Researcher: The target is a bacterial protein containing a putative restriction endonuclease domain, and the binder is a 78-residue minibinder.

Target sequence: MSWQVKHYYTPEEYLALECQTDTKSEYFAGEIFAMVGASPAHNLIVANMIGELRQQLKGRPCRVYANDQRVKVSPTGLYTYPDIVVTCGDERFDENDRDTLLNPRVIIEVLSKTTESYDRGEKFEHYRSLDTLVEYLLVAQERPHLEHYRRHPDGQWLFSDASGLEAVIEFPAIDCRLVLAEVYDKVPLETEGPGHPPPVG

Starting binder: RRRVPLILFDTAEELIAFALNLRANGFTSADIQVVLISYLVVDPNYDMPRAAFDYMERNYGGFDRERFDRYYRLLRGR

Predicted structure:
Amino acid sequence: MSWQVKHYYTPEEYLALECQTDTKSEYFAGEIFAMVGASPAHNLIVANMIGELRQQLKGRPCRVYANDQRVKVSPTGLYTYPDIVVTCGDERFDENDRDTLLNPRVIIEVLSKTTESYDRGEKFEHYRSLDTLVEYLLVAQERPHLEHYRRHPDGQWLFSDASGLEAVIEFPAIDCRLVLAEVYDKVPLETEGPGHPPPVG
Amino acid sequence: RRRVPLILFDTAEELIAFALNLRANGFTSADIQVVLISYLVVDPNYDMPRAAFDYMERNYGGFDRERFDRYYRLLRGR
């Protein structure tokens, strides 16, 4: 098999290409990555979380965006579409592309088996470079489980996790809370967790 | 969600082989169609992704020819 040498795309080339279809691509270091496939579980989790957050943010200077909001990680040059983004106060959009957000306060990613390692590793490394980002949440699809990273005032990141439908995650940076039973409401889960019905005997 | 690097190929046969490999690795027809539409955007040879789409649609269900043709016409007219 003979493969072409990769072409290096500039950020300007990527942005020009990105507006030409309804498909989405990420960009980093000259490479464009097509984003494909979201499971019904992924989509329900995102919808449940957006609904819960939107209700709690009413009347406050914060907005919640779904997975169509492009974010640039300016220190590293990553362009990406997080599953959920929360901004507060004055929003900053890129002067050269007004649809690209620069200052997310909270990012939430719903994990899949194919992206899980990236979301925990390299992607979080990109996100940590954003001075505006104070909370990063990773949401499992196959069981009621969340992994929560919170930026401490001293610059360190505090990790915690929560499991089970009765568990609660608090977001101090946006004064919100999520009950896992609401996050996973109607979500078809692949593995059993606490409270699953017993097998039919 | 999955990430697919858009490697540029010399021939439609190579792109077809790539699409078949994606299918073998669990990507659906809808996923592969998104990849082929993305190739219309990034590859100046519009005929290669069209040939790959024609092959995949002929051999597998779940492809939306009207959607692909819409982007093909739109992007060729730019």

Where does the binder sit?

Modeller: Its N-terminal strand pairs with target strand I32 to V36, while its second and fourth helices meet the target around Q20 to T23. All structures and binding outcomes here are computed predictions, not measurements.

Researcher: Binder D31, in the second helix, contacts target V36 and hydrogen-bonds to the backbone of target G37. Weaker or stronger with D31G?

Modeller: Predicted to be far weaker, with no reliable placement on the target. Glycine cannot make that side-chain bond and may also loosen the helix.

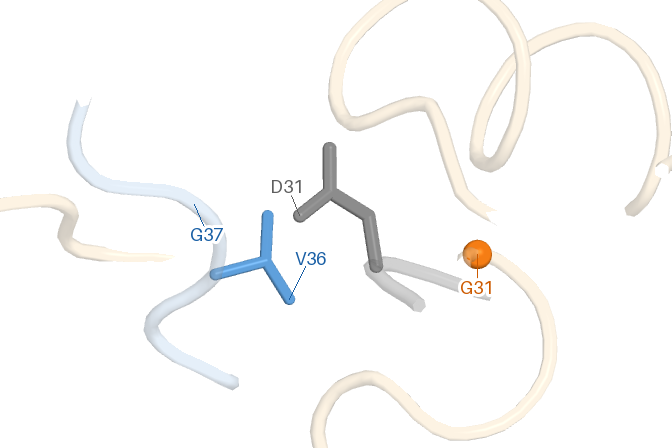
D31G overlaid on the earlier pose, with the old side chain gray, the new residue orange, and target V36 and G37 blue. Only one of the repeated predictions is pictured each time, with dashes for its possible hydrogen bonds; only those that persist from model to model count as bonds in the text.

Researcher: Binder Y46, in the third helix, has no lasting target contact. Is Y46H likely to hurt?

Modeller: No, predicted binding improves greatly, making this the best design so far. The histidine makes no lasting contact either, though binder V41 gains one with target Q20. That hardly explains so large a gain.

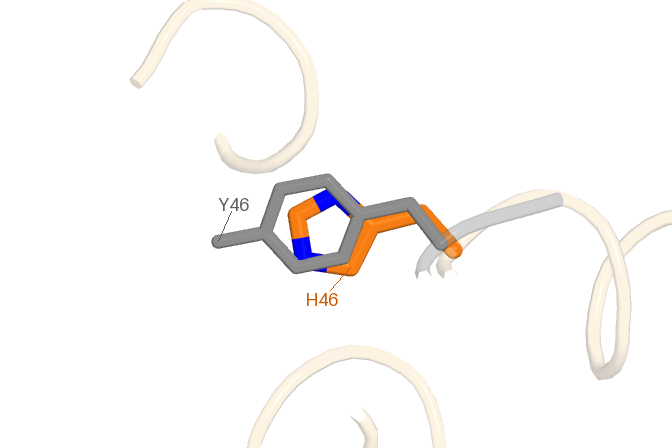
Y46H, with no target residue close enough to draw.

Researcher: Binder A19, in the first helix, lacks a steady partner. In the second, V34 contacts target T23 and V36, and V41 contacts target L17, Q20 and T21. Keep or drop A19L+V34T+V41A?

Modeller: Keep it; predicted binding improves. Binder L19 stays unengaged, T34 retains the valine's partners, and A41 only grazes its own. Binder S38 now hydrogen-bonds to target T23, and binder V42 reaches target L17. Alanine may let the helix settle closer, but no mutation can be credited alone.

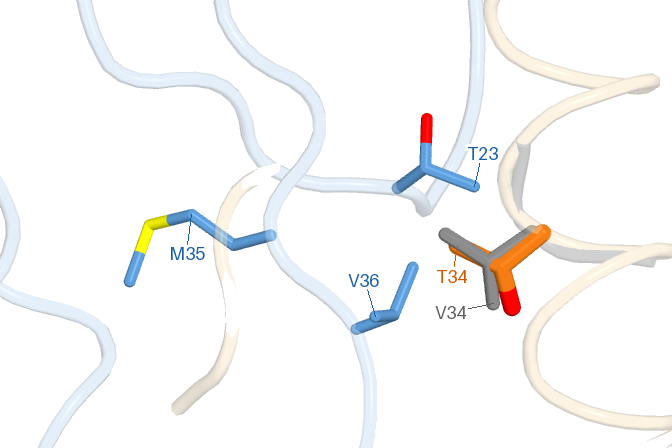
V34T with target T23, M35 and V36.

Researcher: Binder loop residue I7 brushes target Q4, and binder A41 grazes target L17, Q20 and T21. Weaker or stronger with I7W+A41I?

Modeller: Far weaker in the prediction. The tryptophan skims target Q4, V5 and E31, and the isoleucine rests against target L17 and T21. Binder I37, S38 and V42 lose their contacts with target T21, T23 and L17, respectively. Bulk at position 41 may displace the helix, though the tryptophan could contribute.

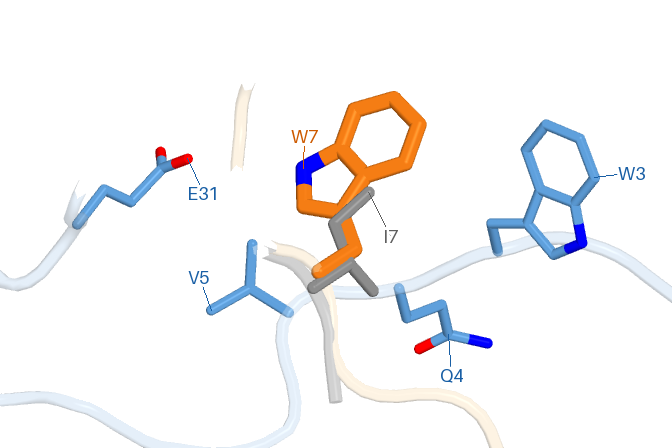
I7W with target W3, Q4, V5 and E31.

Researcher: In the binder's loops, F9 currently has no stable contact and R78 brushes target Q20. Would F9Q+R78L hurt?

Modeller: Yes, it is expected to. Neither new residue engages the target, and the side-chain contacts of binder R2 with target T115 and binder L6 with target I32 disappear. Which mutation is responsible is unclear.

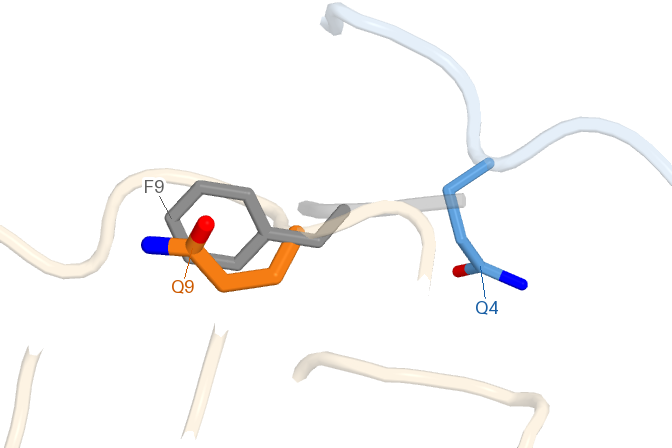
F9Q with target Q4.

Researcher: Binder L20 and P49, in the first and third helices, make no sustained target contact. Keep or drop L20E+P49I?

Modeller: Keep it; modelled binding improves, so this becomes the best design so far. Neither replacement engages the target, so contacts offer no explanation. An effect on the binder's own fold is possible.

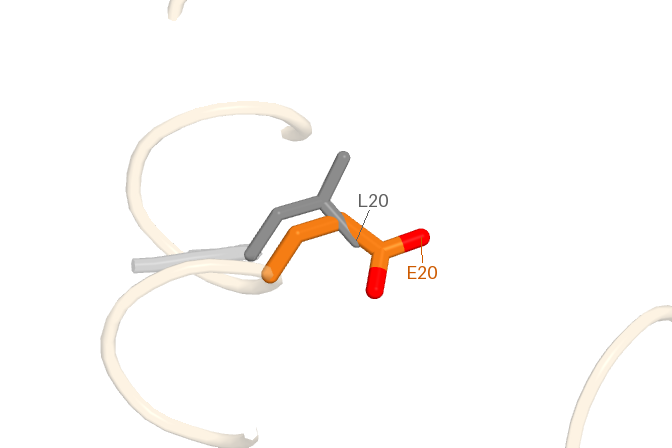
L20E, with no target residue near enough to show.

Researcher: Binder L6, just past the strand, bonds backbone to backbone with target I32 and nestles against target I32 and A34. Weaker or stronger with L6A?

Modeller: Predicted to be much weaker. Alanine holds target I32 but loses A34, suggesting that leucine's hydrophobic reach matters. Binder R3 gains packing against target E26 but loses its hydrogen bond to target Y118, and binder S38 loses its bond to target T23.

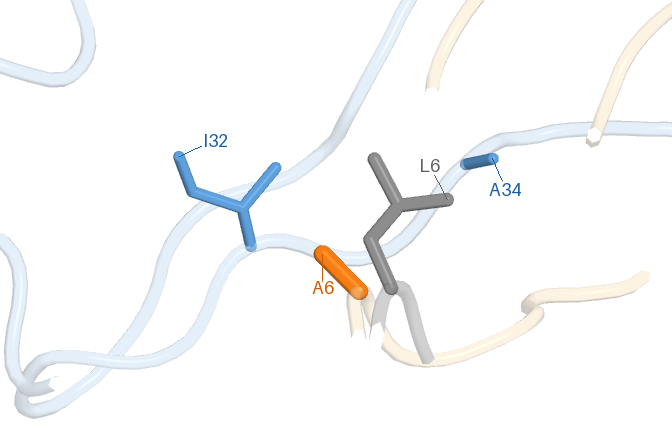
L6A with target I32 and A34.

Researcher: Binder Y71, in the fourth helix, lies against target T21 and D22, hydrogen-bonding to that aspartate's backbone and side chain. Is Y71L likely to hurt?

Modeller: Yes, the predicted loss is large. Leucine merely grazes target D22, probably because it lacks both the ring's reach and the hydroxyl.

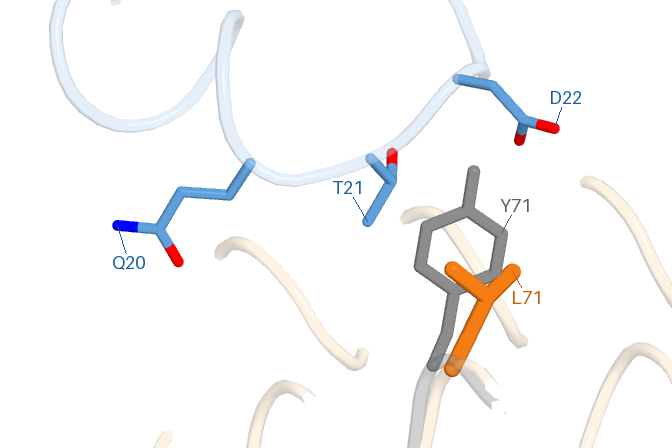
Y71L with target Q20, T21 and D22.

Researcher: Binder L75, on the same helix, contacts target Q20. Keep or drop L75F?

Modeller: Drop it; computed binding suffers. Phenylalanine touches target T21 as well as Q20, so lost contact is not the explanation. The rigid ring may fit less comfortably.

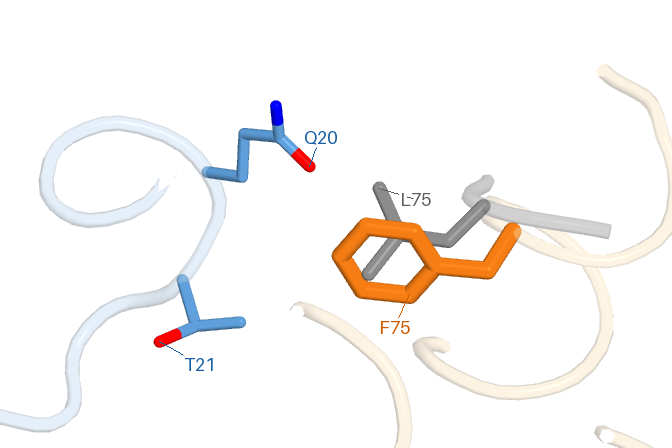
L75F with target Q20 and T21.

Researcher: Binder R67, also on that helix, forms a salt bridge with target D22. Weaker or stronger with R67Q?

Modeller: Weaker, as modelled. Glutamine makes no lasting contact, and losing the charge pair is the likely cost.

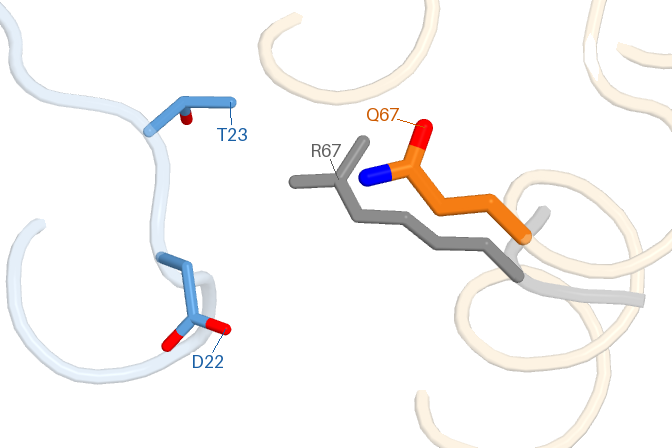
R67Q with target D22 and T23.

Researcher: Binder E14, in the first helix, has no steady partner, while binder D31 contacts target V36 and bonds to target G37. Would E14A+D31E hurt?

Modeller: Yes, predicted binding falls. The alanine brushes target S2 and W3; binder F9 gains target Q4, while binder R2 loses target T115. Binder E31 touches target V36 and G37 without the hydrogen bond. Glutamate may be too long for it, although this mutant doesn't separate the mutations.

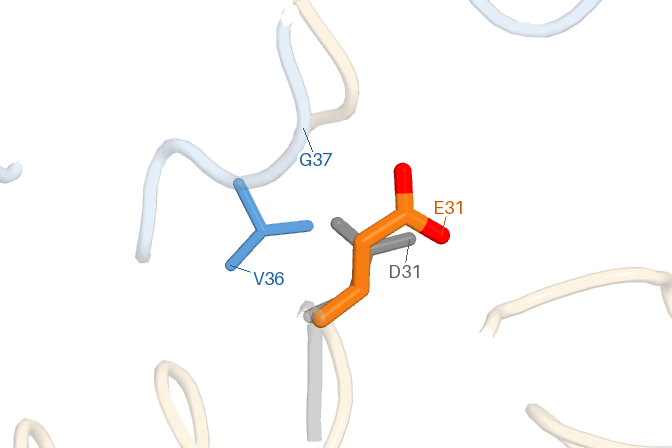
D31E with target V36 and G37.

Researcher: Binder loop residue D10 hydrogen-bonds to target Q4. Keep or drop D10G?

Modeller: Either way; predicted binding hardly shifts, and D10 stays. Glycine loses the contact, suggesting that this bond contributes little.

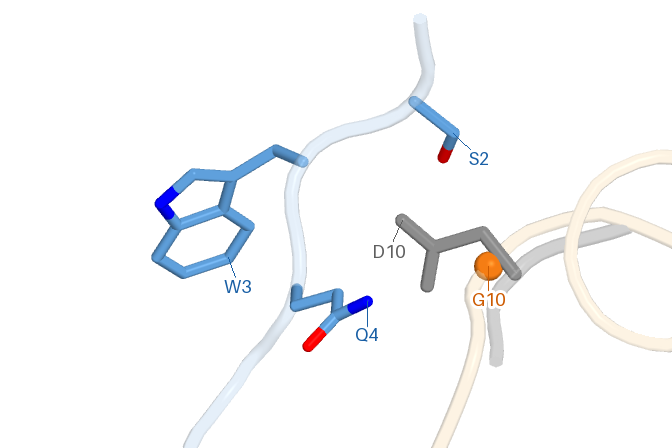
D10G with target S2, W3 and Q4.

Researcher: In the loops flanking the binder's strand, R1 contacts target M35 and A38, L6 contacts target I32 and A34, and L8 contacts target H7. Weaker or stronger with R1K+L6V+L8S?

Modeller: Expected to be weaker. Lysine keeps target M35 and trades A38 for a salt bridge with target D83. Valine loses target A34, and serine leaves target H7 to skim W3, Q4 and V5. Reduced hydrophobic packing would fit L6A, but any of these mutations could contribute.

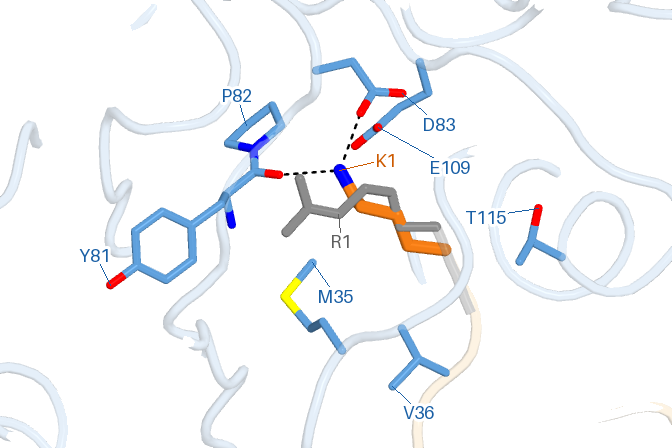
R1K with nearby target residues including M35, V36 and D83.

Researcher: Binder strand residue V4 pairs its backbone with target A34. Is V4F likely to hurt?

Modeller: Yes, modelled binding drops sharply. The pairing survives, the ring contacts target A34, and binder R1 gains a backbone hydrogen bond to target S112, while binder R2 loses target T115. These changes don't readily explain such a drop; crowding is one possibility.

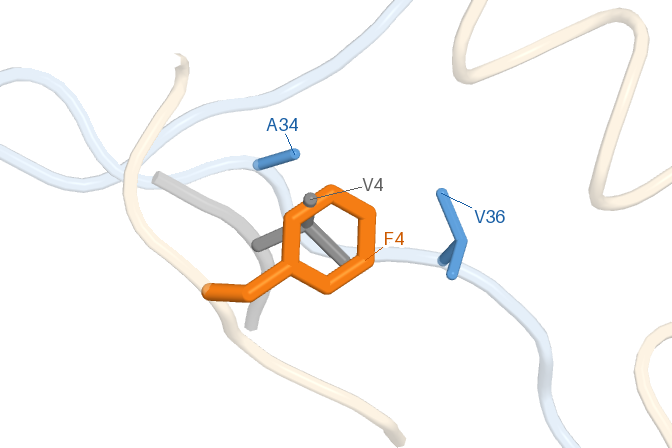
V4F with target A34 and V36.

Researcher: Binder E14 still has no steady target contact. Keep or drop E14D?

Modeller: Either way; computed binding is about the same, and E14 stays. Aspartate also makes no lasting contact and preserves the charge, which probably explains the tolerance.

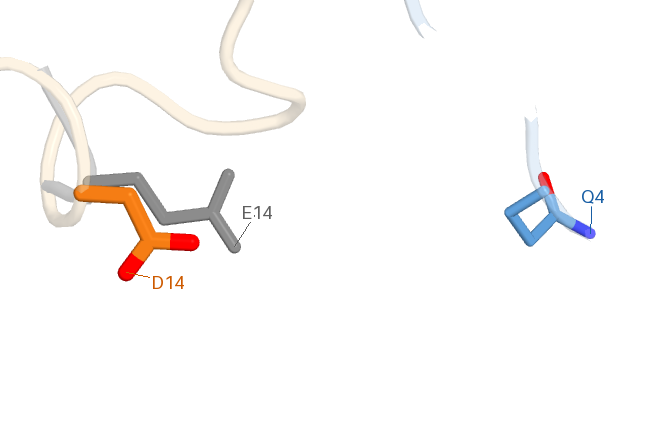
E14D with target Q4.

Researcher: In the best design so far, the binder's terminal R78 hydrogen-bonds to target Q20. Weaker or stronger with R78K?

Modeller: Neither, by prediction, so R78 stays. Lysine only brushes target Q20, suggesting that the bond is dispensable.

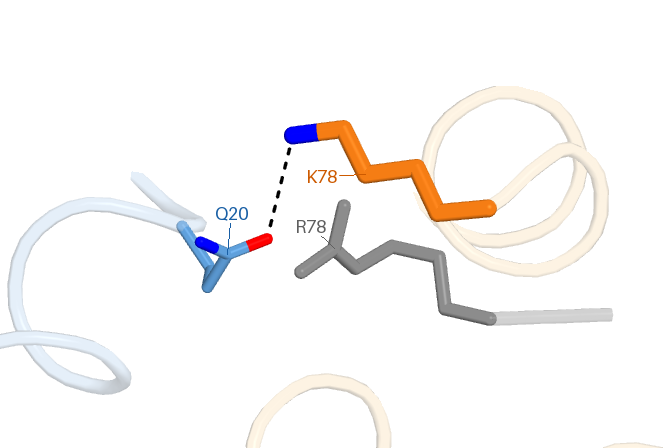
R78K with target Q20.

Researcher: Binder V4 pairs with target A34, binder F9 grazes target Q4, and binder Y71 holds target T21 and D22. Would V4Y+F9T+Y71K hurt?

Modeller: Yes, predicted binding is far worse, and the mutant has no dependable docking position. Bulk at position 4 and the loss of Y71 are plausible causes, given V4F and Y71L, but their shares are unknown.

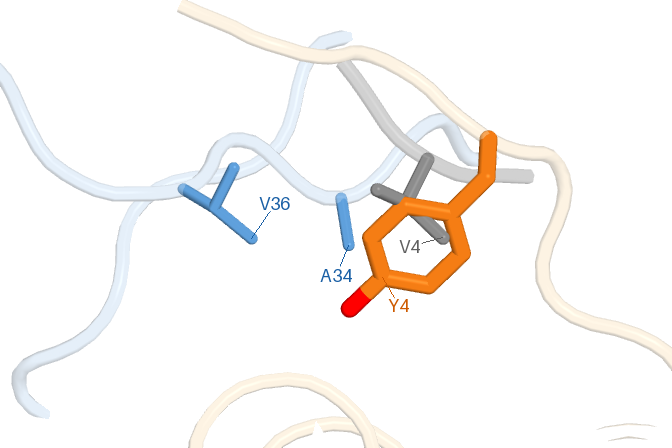
V4Y with target A34 and V36.

Researcher: Which design is best overall?

Modeller: The one carrying A19L+L20E+V34T+V41A+Y46H+P49I. It is predicted to bind far better than the start, with a confidently modelled interface.

Final binder: RRRVPLILFDTAEELIAFLENLRANGFTSADIQTVLISYLAVDPNHDMIRAAFDYMERNYGGFDRERFDRYYRLLRGR

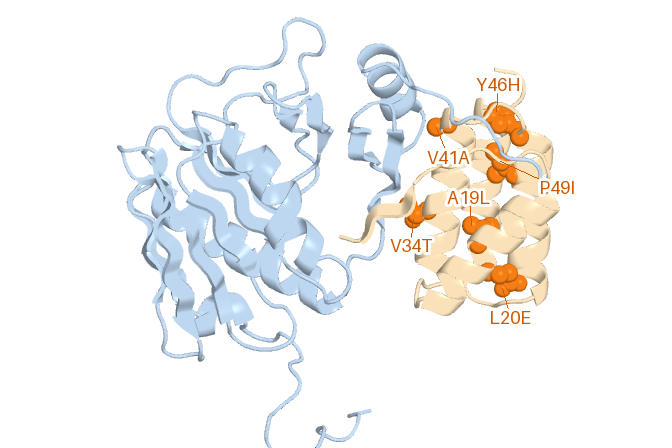
The final complex, with the target pale blue, the binder pale orange, and side chains that differ from the start as orange spheres.

Researcher: What does this target want from a binder?

Modeller: The predictions favor backbone pairing along target I32 to V36, with a compact valine at binder position 4 and a leucine at 6 long enough to reach target A34. They favor aspartate at binder position 31 for the backbone of target G37. Around target D22, they favor binder Y71 for hydrogen bonding and binder R67 for charge, with binder L75 against target Q20.

They also favor histidine at binder position 46 and, as groups, L19 with T34 and a small A41, and E20 with I49. Several of these make no steady target contact, so positions outside the interface deserve attention too.

The changes to avoid in the binder are aromatic rings at 4 or 75, a shorter side chain at 6, removal of the polar groups at 31, 67 or 71, and possibly bulk at 41. Added contact alone does not ensure better predicted binding.